The target was an anti-sigma factor antagonist from Chlamydiota, or possibly one domain of that protein.

Target sequence: MGVGLRIELEEVEQRVILRIDGRIDAASAPILDRKINSLIDEQHTHLILDFTRTDYLSSAGMRVLLSAIKKLKPQKGGVVLFGASEEVLEVIRMAGFDKIFRIYSSEKEALQHQSPSK

The site lay mostly on the target's helices. A hydrophobic patch including Met62, Leu66, Val91, Met94, Ala95, Phe97 and Ile100 was bordered by the positive Arg63 and Lys70 and the negative Glu87 and Glu90. The starting design was a 74-residue minibinder that met this surface with two helices.

Starting binder: NEEELLEEISEEIEDALIDHVDEIIDEFYEIRRRAKENGEDDEAVRLRAMELYEENRGKKEELIEMWLEANEKQ

Co-folded model of the target and the binder:
């Protein structure tokens, strides 16, 4: 593996969670992008991203998130993140994307703010 | 058609925003890297990061508002 990103899908309480492990940088961002678009194509309009094991978020990764939000807005959907480290949160705030990204501290909170898949 | 034009405008705003943010993020990670090398505490890093944030606040906020407007009202 030349890329340090793994993404696993898990259903919790009828929500689909993308469990992200590793760095989201220019090399790995396409992996996340492809997974998200696959879910959107399968009519998942409410996505939850688990950042608990994400230790780096680049501008390329942020672009993937913006694109997903843009694609889901007309469908009344959205993207929710949870569990981001303080360093990743600082990066998001530095970019000003705390105004755009819906971010929660825990999985429980994220589940309360996203509609079930079904 | 209008849908194609709106998408092009959204992409141009997004490109400009991502280009600007890329510069900020690179600087931020460099600040943290140097702090680690110099044994600086978290407060010193926070203060330098705050300066970086304030230096870029105007343009960043402008681009973010443009992006939000282009995409929230669709």
């Amino acid at each position: 593996m030349g890329v340090g990103l793994r993404i696993e899908l898990e259903e919790v309480e009828q929500r689909v969670i993308l469990r992200i492990d590793g760095r989201i940088d220019a090399a790995s961002a396409p992996i996340l992008d492809r997974k998200i678009n696959s879910l959107i194509d399968e009519q998942h309009t409410h996505l939850i991203l688990d950042f608990t094991r994400t230790d780096y978020l680049s501008s390329a990764g942020m672009r993937v998130l913006l694109s997903a939000i843009k694609k889901l807005k007309p469908q009344k959907g959205g993207v929710v993140l949870f569990g981001a480290s303080e360093e990743v949160l600082e990066v998001i705030r530095m970019a000003g994307f705390d105004k755009i990204f819906r971010i929660y501290s825990s999985e429980k909170e994220a589940l309360q703010h996203q509609s079930p898949s079904k | 058609n209008e849908e194609e034009l709106l998408e092009e405008i959204s992409e141009e705003i997004e490109d400009a925003l991502i280009d600007h943010v890329d510069e900020i993020i690179d600087e931020f990670y460099e600040i943290r890297r140097r702090a680690k090398e110099n044994g600086e505490d978290d407060e010193a890093v926070r203060l330098r990061a705050m300066e970086l944030y304030e230096e870029n606040r105007g343009k960043k906020e402008e681009l973010i508002e443009m992006w939000l407007e282009a995409n929230e009202k669709q």

All structures and binding effects here were computed rather than measured, and may be mistaken.

## Trial 1: positions 17 and 71

Swapping in Leu17→Glu/Asn71→Asp was predicted to leave a far weaker binder. Leu17 had rested on the target's Phe97 and Asn71 against its Lys70, but the variant could not be placed reliably. Burying a charge beside an aromatic ring was a plausible cost, though neither replacement was tested alone. The starting design remained the current lead.

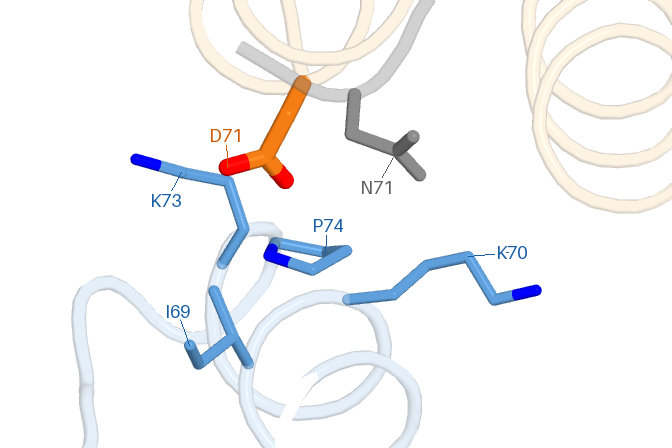
Asn71→Asp near target Ile69, Lys70, Lys73 and Pro74, laid onto the earlier pose, with the old side chain gray, the new one orange and target residues blue. The close-ups each come from a single predicted structure, whose polar contacts are dashed; the text follows the consensus of the predictions, so the two can differ.

## Trial 2: positions 15 and 67

When the binder took on Asp15→Trp/Trp67→Ile, the result was a large predicted loss of binding. Asp15 had formed a salt bridge with the target's Arg63, and Trp67 had covered its Leu66 and Ile100. No trustworthy pose emerged. Losing either the charge pair or the broad ring could have been responsible, and both replacements were dropped.

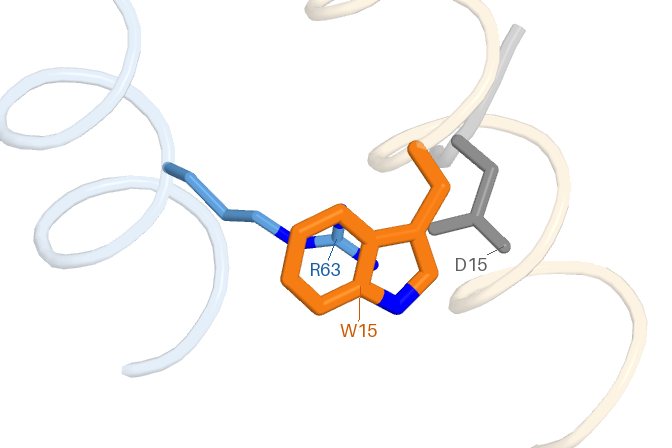
Asp15→Trp beside target Arg63, laid onto the earlier pose.

## Trial 3: positions 52 and 67

In the model, Leu52→Arg/Trp67→Ser appeared to leave the binder much worse at binding. Leu52 had touched the target's Met94, and Trp67 its Leu66 and Ile100. The new complex was too uncertain to interpret, but charged arginine and small, polar serine were both probably poor covers for nonpolar surface. Neither was kept.

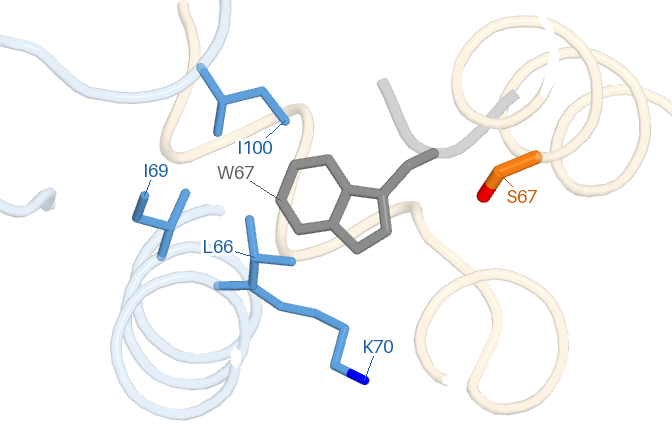
Trp67→Ser near target Leu66, Ile69, Lys70 and Ile100, laid onto the earlier pose.

## Trial 4: positions 14, 17 and 72

For Glu14→Tyr/Leu17→His/Glu72→Tyr, predicted binding worsened. Tyr14 lay against the target's Arg63 and Leu66, replacing salt bridges to Arg63 and Lys70. His17 kept contact with target Phe97 and hydrogen-bonded to the Ala95 backbone. Where Glu72 had only grazed target Lys73, Tyr72 reached Leu66, Ile69, Lys70 and Ile100 and hydrogen-bonded to the Leu66 backbone.

The pose also shifted, separating binder Ile18 from target Arg63 and binder Val21 from target Phe97. The new contacts apparently did not repay that rearrangement, and the variant was set aside.

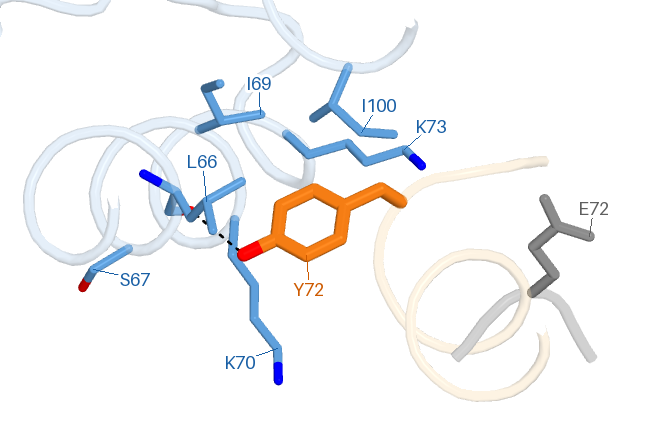
Glu72→Tyr near target Leu66, Ile69, Lys70 and Ile100, with the old binder laid onto the new pose.

## Trial 5: positions 25 and 68

Introducing Ile25→Leu/Leu68→Gln was expected to give a stronger binder. Ile25 had touched the target's Ser59, Met62 and Val91, whereas Leu25 met only Val91. Gln68, like the leucine before it, just brushed target Ile100, and binder Tyr29 lost its hydrogen bond to the target's Leu57 backbone.

These contacts did not explain the gain. Leucine generally suits helices better than isoleucine does, which may have helped. The variant became the current lead, with both replacements carried forward.

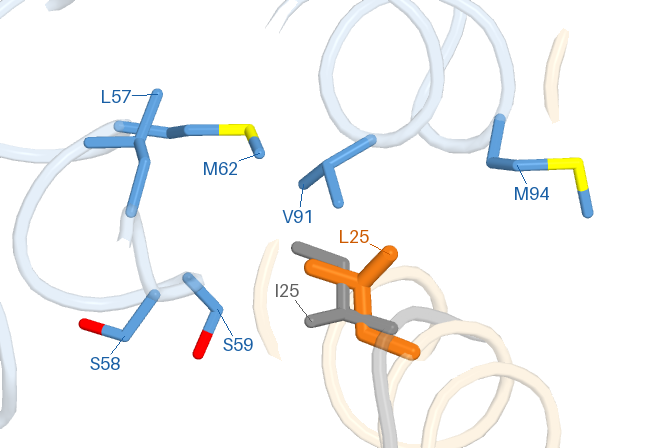
Ile25→Leu among target Ser59, Met62, Val91 and Met94.

## Trial 6: position 60

With Lys60→Arg, the result was an improvement in predicted binding. Lys60 had hydrogen-bonded to the backbone of the target's Met94 and touched Ala95 and Gly96. Arg60 retained only the Ala95 contact, and binder Arg32 lost its salt bridge to target Glu87. As the sole replacement, arginine earned the credit, although the contacts offered no reason for it. It joined the current lead.

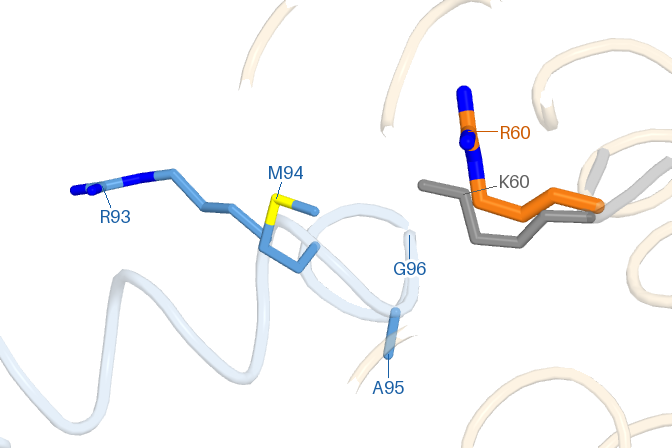
Lys60→Arg beside target Arg93, Met94, Ala95 and Gly96.

## Trial 7: positions 7 and 74

In the model, Glu7→Met/Gln74→Leu left the binder about as good at binding as before. Neither residue at position 7 made lasting contact with the target. Gln74, at the binder's tip, had skimmed target Pro74, while Leu74 settled against Lys70. That peripheral contact seemed to add little, so the current lead stood.

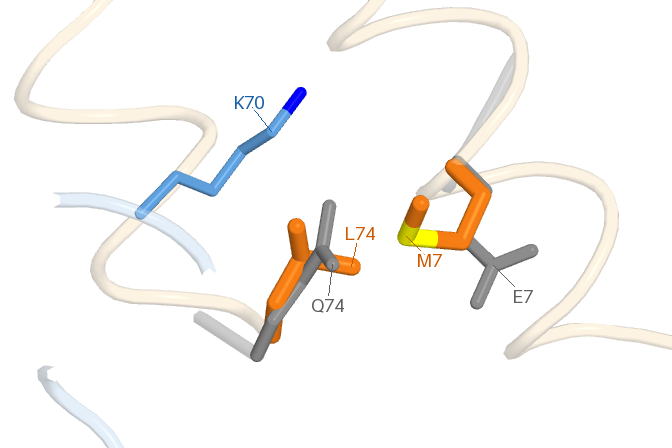
Gln74→Leu and Glu7→Met, with target Lys70.

## Trial 8: positions 14 and 22

For Glu14→Ile/Asp22→Glu, computed binding declined. Ile14 still touched the target's Arg63 but could not form glutamate's salt bridges to Arg63 and Lys70. Glu22 preserved the hydrogen bond to target Ser59 and also lay against it, while binder Ile18 gained target Met62 and Leu66. The lost charge pairs or the longer side chain at 22 might have outweighed those gains in this combination. The pair was not adopted.

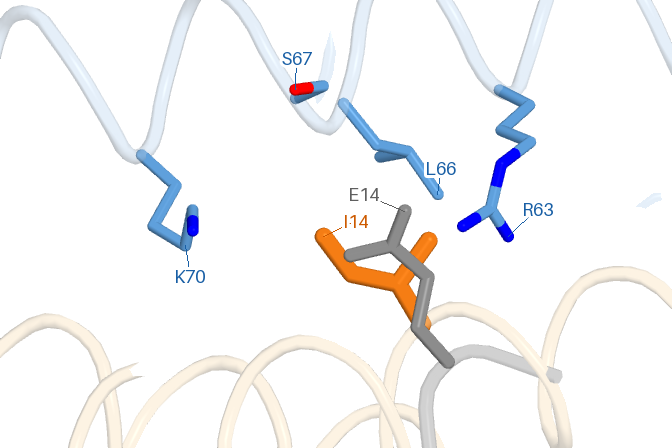
Glu14→Ile near target Arg63, Leu66, Ser67 and Lys70.

## Trial 9: positions 28 and 67

Swapping in Phe28→Tyr/Trp67→Phe was predicted to weaken the binder. Tyr28 kept phenylalanine's contacts with the target's Glu90 and Met94, added Val91 and hydrogen-bonded to Glu90. Phe67 held target Leu66 and Ile100 but exchanged Ile69 for Lys70. The smaller ring at 67 was the likelier cause, since it could retain only part of tryptophan's coverage. The current lead was unchanged.

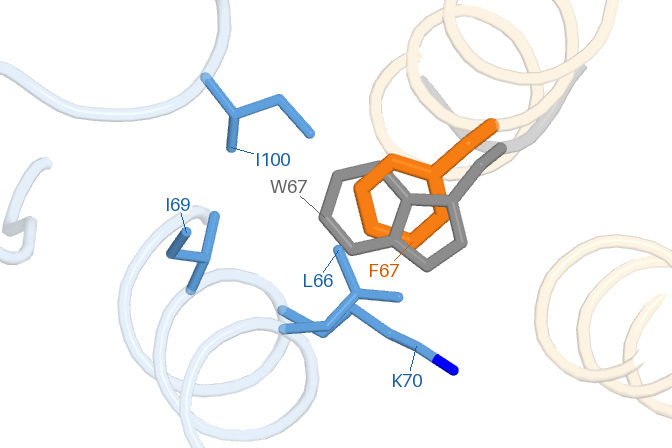
Trp67→Phe against target Leu66, Ile69, Lys70 and Ile100.

## Trial 10: positions 22 and 74

When the binder took on Asp22→Ser/Gln74→Arg, predicted binding hardly changed. Ser22 lost aspartate's hydrogen bond to the target's Ser59. Arg74 went from glutamine's faint contact with target Pro74 to lying along Lys70 and hydrogen-bonding to its backbone. Either the effects cancelled or neither mattered much, and neither replacement was retained.

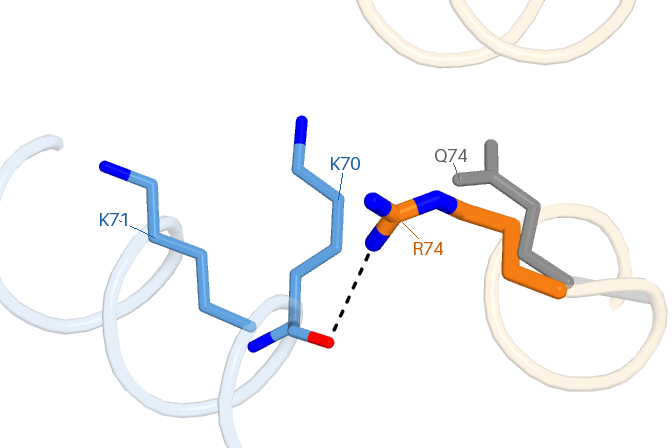
Gln74→Arg beside target Lys70 and Lys71.

## Trial 11: positions 18, 25 and 28

In the model, Ile18→Thr/Leu25→Phe/Phe28→Tyr appeared to make binding far worse. Thr18 kept the target's Arg63 but lost Phe97, as did binder Ile64. Phe25 spread beyond target Val91 to Ser58, Ser59, Met62 and Ala95, and Tyr28 again hydrogen-bonded to target Glu90.

A polar residue at 18 may have covered the patch poorly, or the bulky ring at 25 may have disturbed the fit. Despite its added contacts, the variant was discarded.

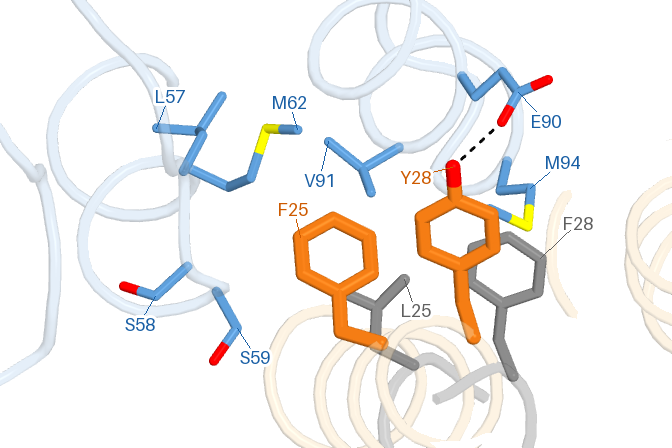
Leu25→Phe and Phe28→Tyr near target Ser59, Met62, Glu90, Val91 and Met94.

## Trial 12: position 7

For Glu7→Met alone, modelled binding held about level. Neither side chain engaged the target steadily, which probably explained why exchanging a charged residue for a nonpolar one mattered so little. The current lead kept Glu7.

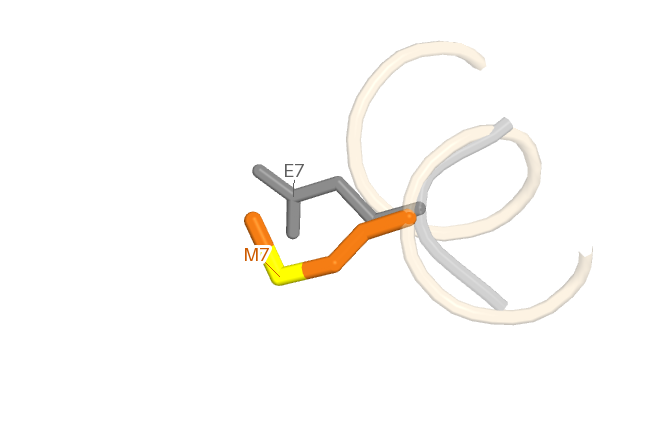
Glu7→Met, with no target residue close enough to be drawn.

## Trial 13: positions 14 and 17

Introducing Glu14→Lys/Leu17→Ile was expected to leave a much weaker binder. Lys14 touched the target's Leu66 and hydrogen-bonded to Ser67, but it gave up the salt bridges and placed a positive charge close to Arg63. Ile17 still met target Phe97, although binder Ile18 no longer did. Charge repulsion was the most evident explanation, but the change of shape at 17 could have contributed. Neither replacement went forward.

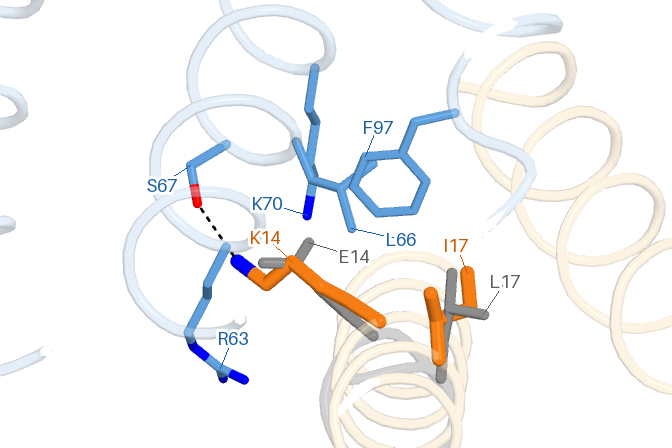
Glu14→Lys and Leu17→Ile near target Arg63, Leu66, Ser67, Lys70 and Phe97.

## Trial 14: positions 22, 24 and 67

With Asp22→Thr/Ile24→Tyr/Trp67→Lys, the result was a steep fall in predicted binding. Asp22 had hydrogen-bonded to the target's Ser59, Ile24 had lightly touched Met94, and Trp67 had spanned Leu66, Ile69 and Ile100. The model found no dependable arrangement for the variant. Lysine at 67 was a reasonable suspect, bringing charge to hydrophobic surface beside target Lys70. The current lead stayed.

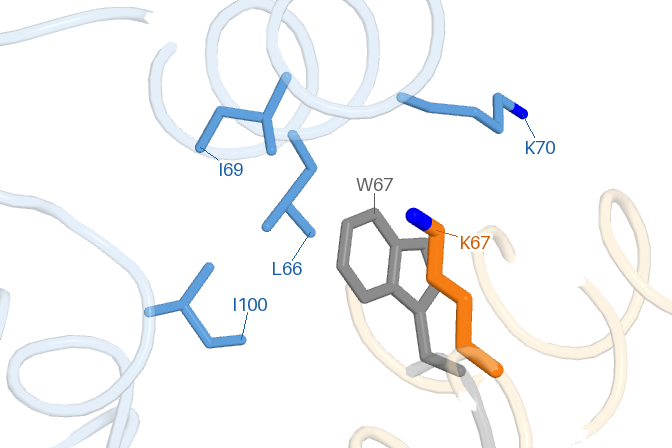
Trp67→Lys near target Leu66, Ile69, Lys70 and Ile100, laid onto the earlier pose.

## Trial 15: positions 11 and 67

In the model, Glu11→Tyr/Trp67→Ile left the binder far worse at binding, and its placement was again unresolved. Glu11 had made only glancing contact with the target's Arg63, whereas Trp67 had covered Leu66, Ile69 and Ile100. Together with trial 2, this suggested that hydrophobicity at 67 was not enough without a broad ring. Both replacements were rejected.

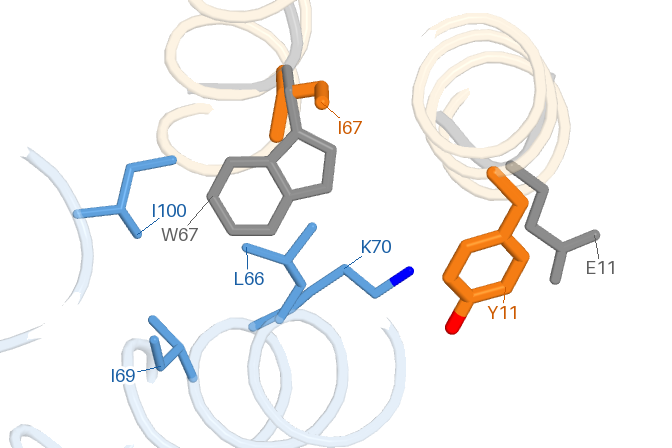
Trp67→Ile and Glu11→Tyr, laid onto the earlier pose, with target Leu66, Ile69, Lys70 and Ile100.

## Trial 16: positions 64 and 68

For Ile64→Val/Gln68→Trp, predicted binding worsened. The shorter Val64 kept the target's Ile100 but no longer reached Gly96 or Phe97. Trp68 turned a marginal contact with target Ile100 into a closer one and hydrogen-bonded to the Lys99 backbone. This gain at the rim apparently could not offset thinner coverage of the patch, and the current lead was retained.

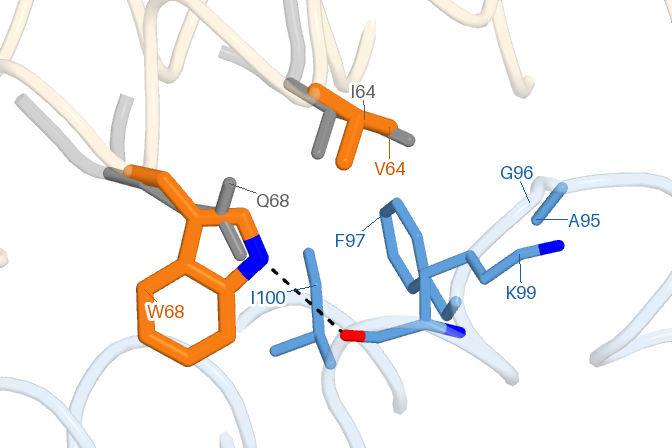
Ile64→Val and Gln68→Trp near target Gly96, Phe97, Lys99 and Ile100.

## Trial 17: positions 14, 28 and 71

Swapping in Glu14→Ile/Phe28→Tyr/Asn71→Met was predicted to give a stronger binder. Ile14 traded the salt bridges for nonpolar contact with the target's Arg63, Leu66 and Lys70. Tyr28 touched target Glu90 and Met94 as phenylalanine had, this time without a hydrogen bond. Met71 extended asparagine's contact with target Lys70 to Lys73, and binder Leu17 gained target Leu66.

Long lysine and arginine side chains have nonpolar stems, and covering these may have helped. Ile14 and Tyr28 had each appeared in less favorable variants, so the benefit belonged only to the combination, which became the current lead.

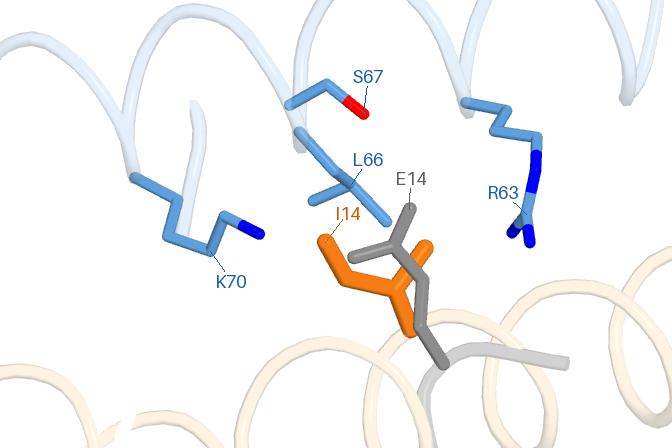
Glu14→Ile against target Arg63, Leu66, Ser67 and Lys70.

## The final design

The best design came from trial 17 and carried Glu14→Ile/Ile25→Leu/Phe28→Tyr/Lys60→Arg/Leu68→Gln/Asn71→Met. It was predicted to bind far better than the start, with a confidently modelled interface.

Final binder: NEEELLEEISEEIIDALIDHVDEILDEYYEIRRRAKENGEDDEAVRLRAMELYEENRGKREELIEMWQEAMEKQ

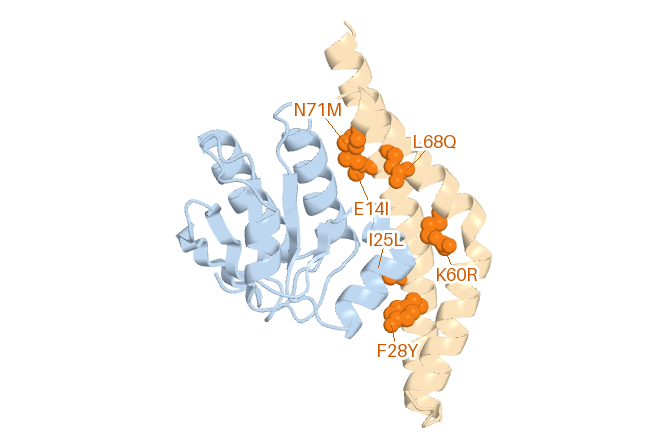
The whole final complex, with the target pale blue, the binder pale orange and side chains that differ from the start as orange spheres.

## What the target wanted

The predictions favored close-fitting hydrophobic side chains over the target's Leu66, Phe97 and Ile100, supplied by the binder's Leu17, Ile18, Ile64 and Trp67. Every variant that replaced one of these fared worse, though always alongside other replacements. The case was strongest for tryptophan at 67, over target Leu66, Ile69 and Ile100. Nearer the target's Val91 and Met94, the favored design used Leu25, an aromatic ring at 28 and Leu52, with Arg60 beside target Gly96.

Around the target's Arg63 and Lys70, the predictions favored acids with nonpolar residues among them. In the final model, binder Asp15 paired with Arg63 and Glu7 and Glu11 with Lys70, while Ile14 and Met71 lay along the target's side chains. Binder Arg32 paired with target Glu87 at the other edge. Positions 7 and 74 seemed tolerant of change.

The predictions argued against positive charge facing target Arg63, smaller or polar side chains over the hydrophobic patch, and added bulk at the rim at the expense of central packing.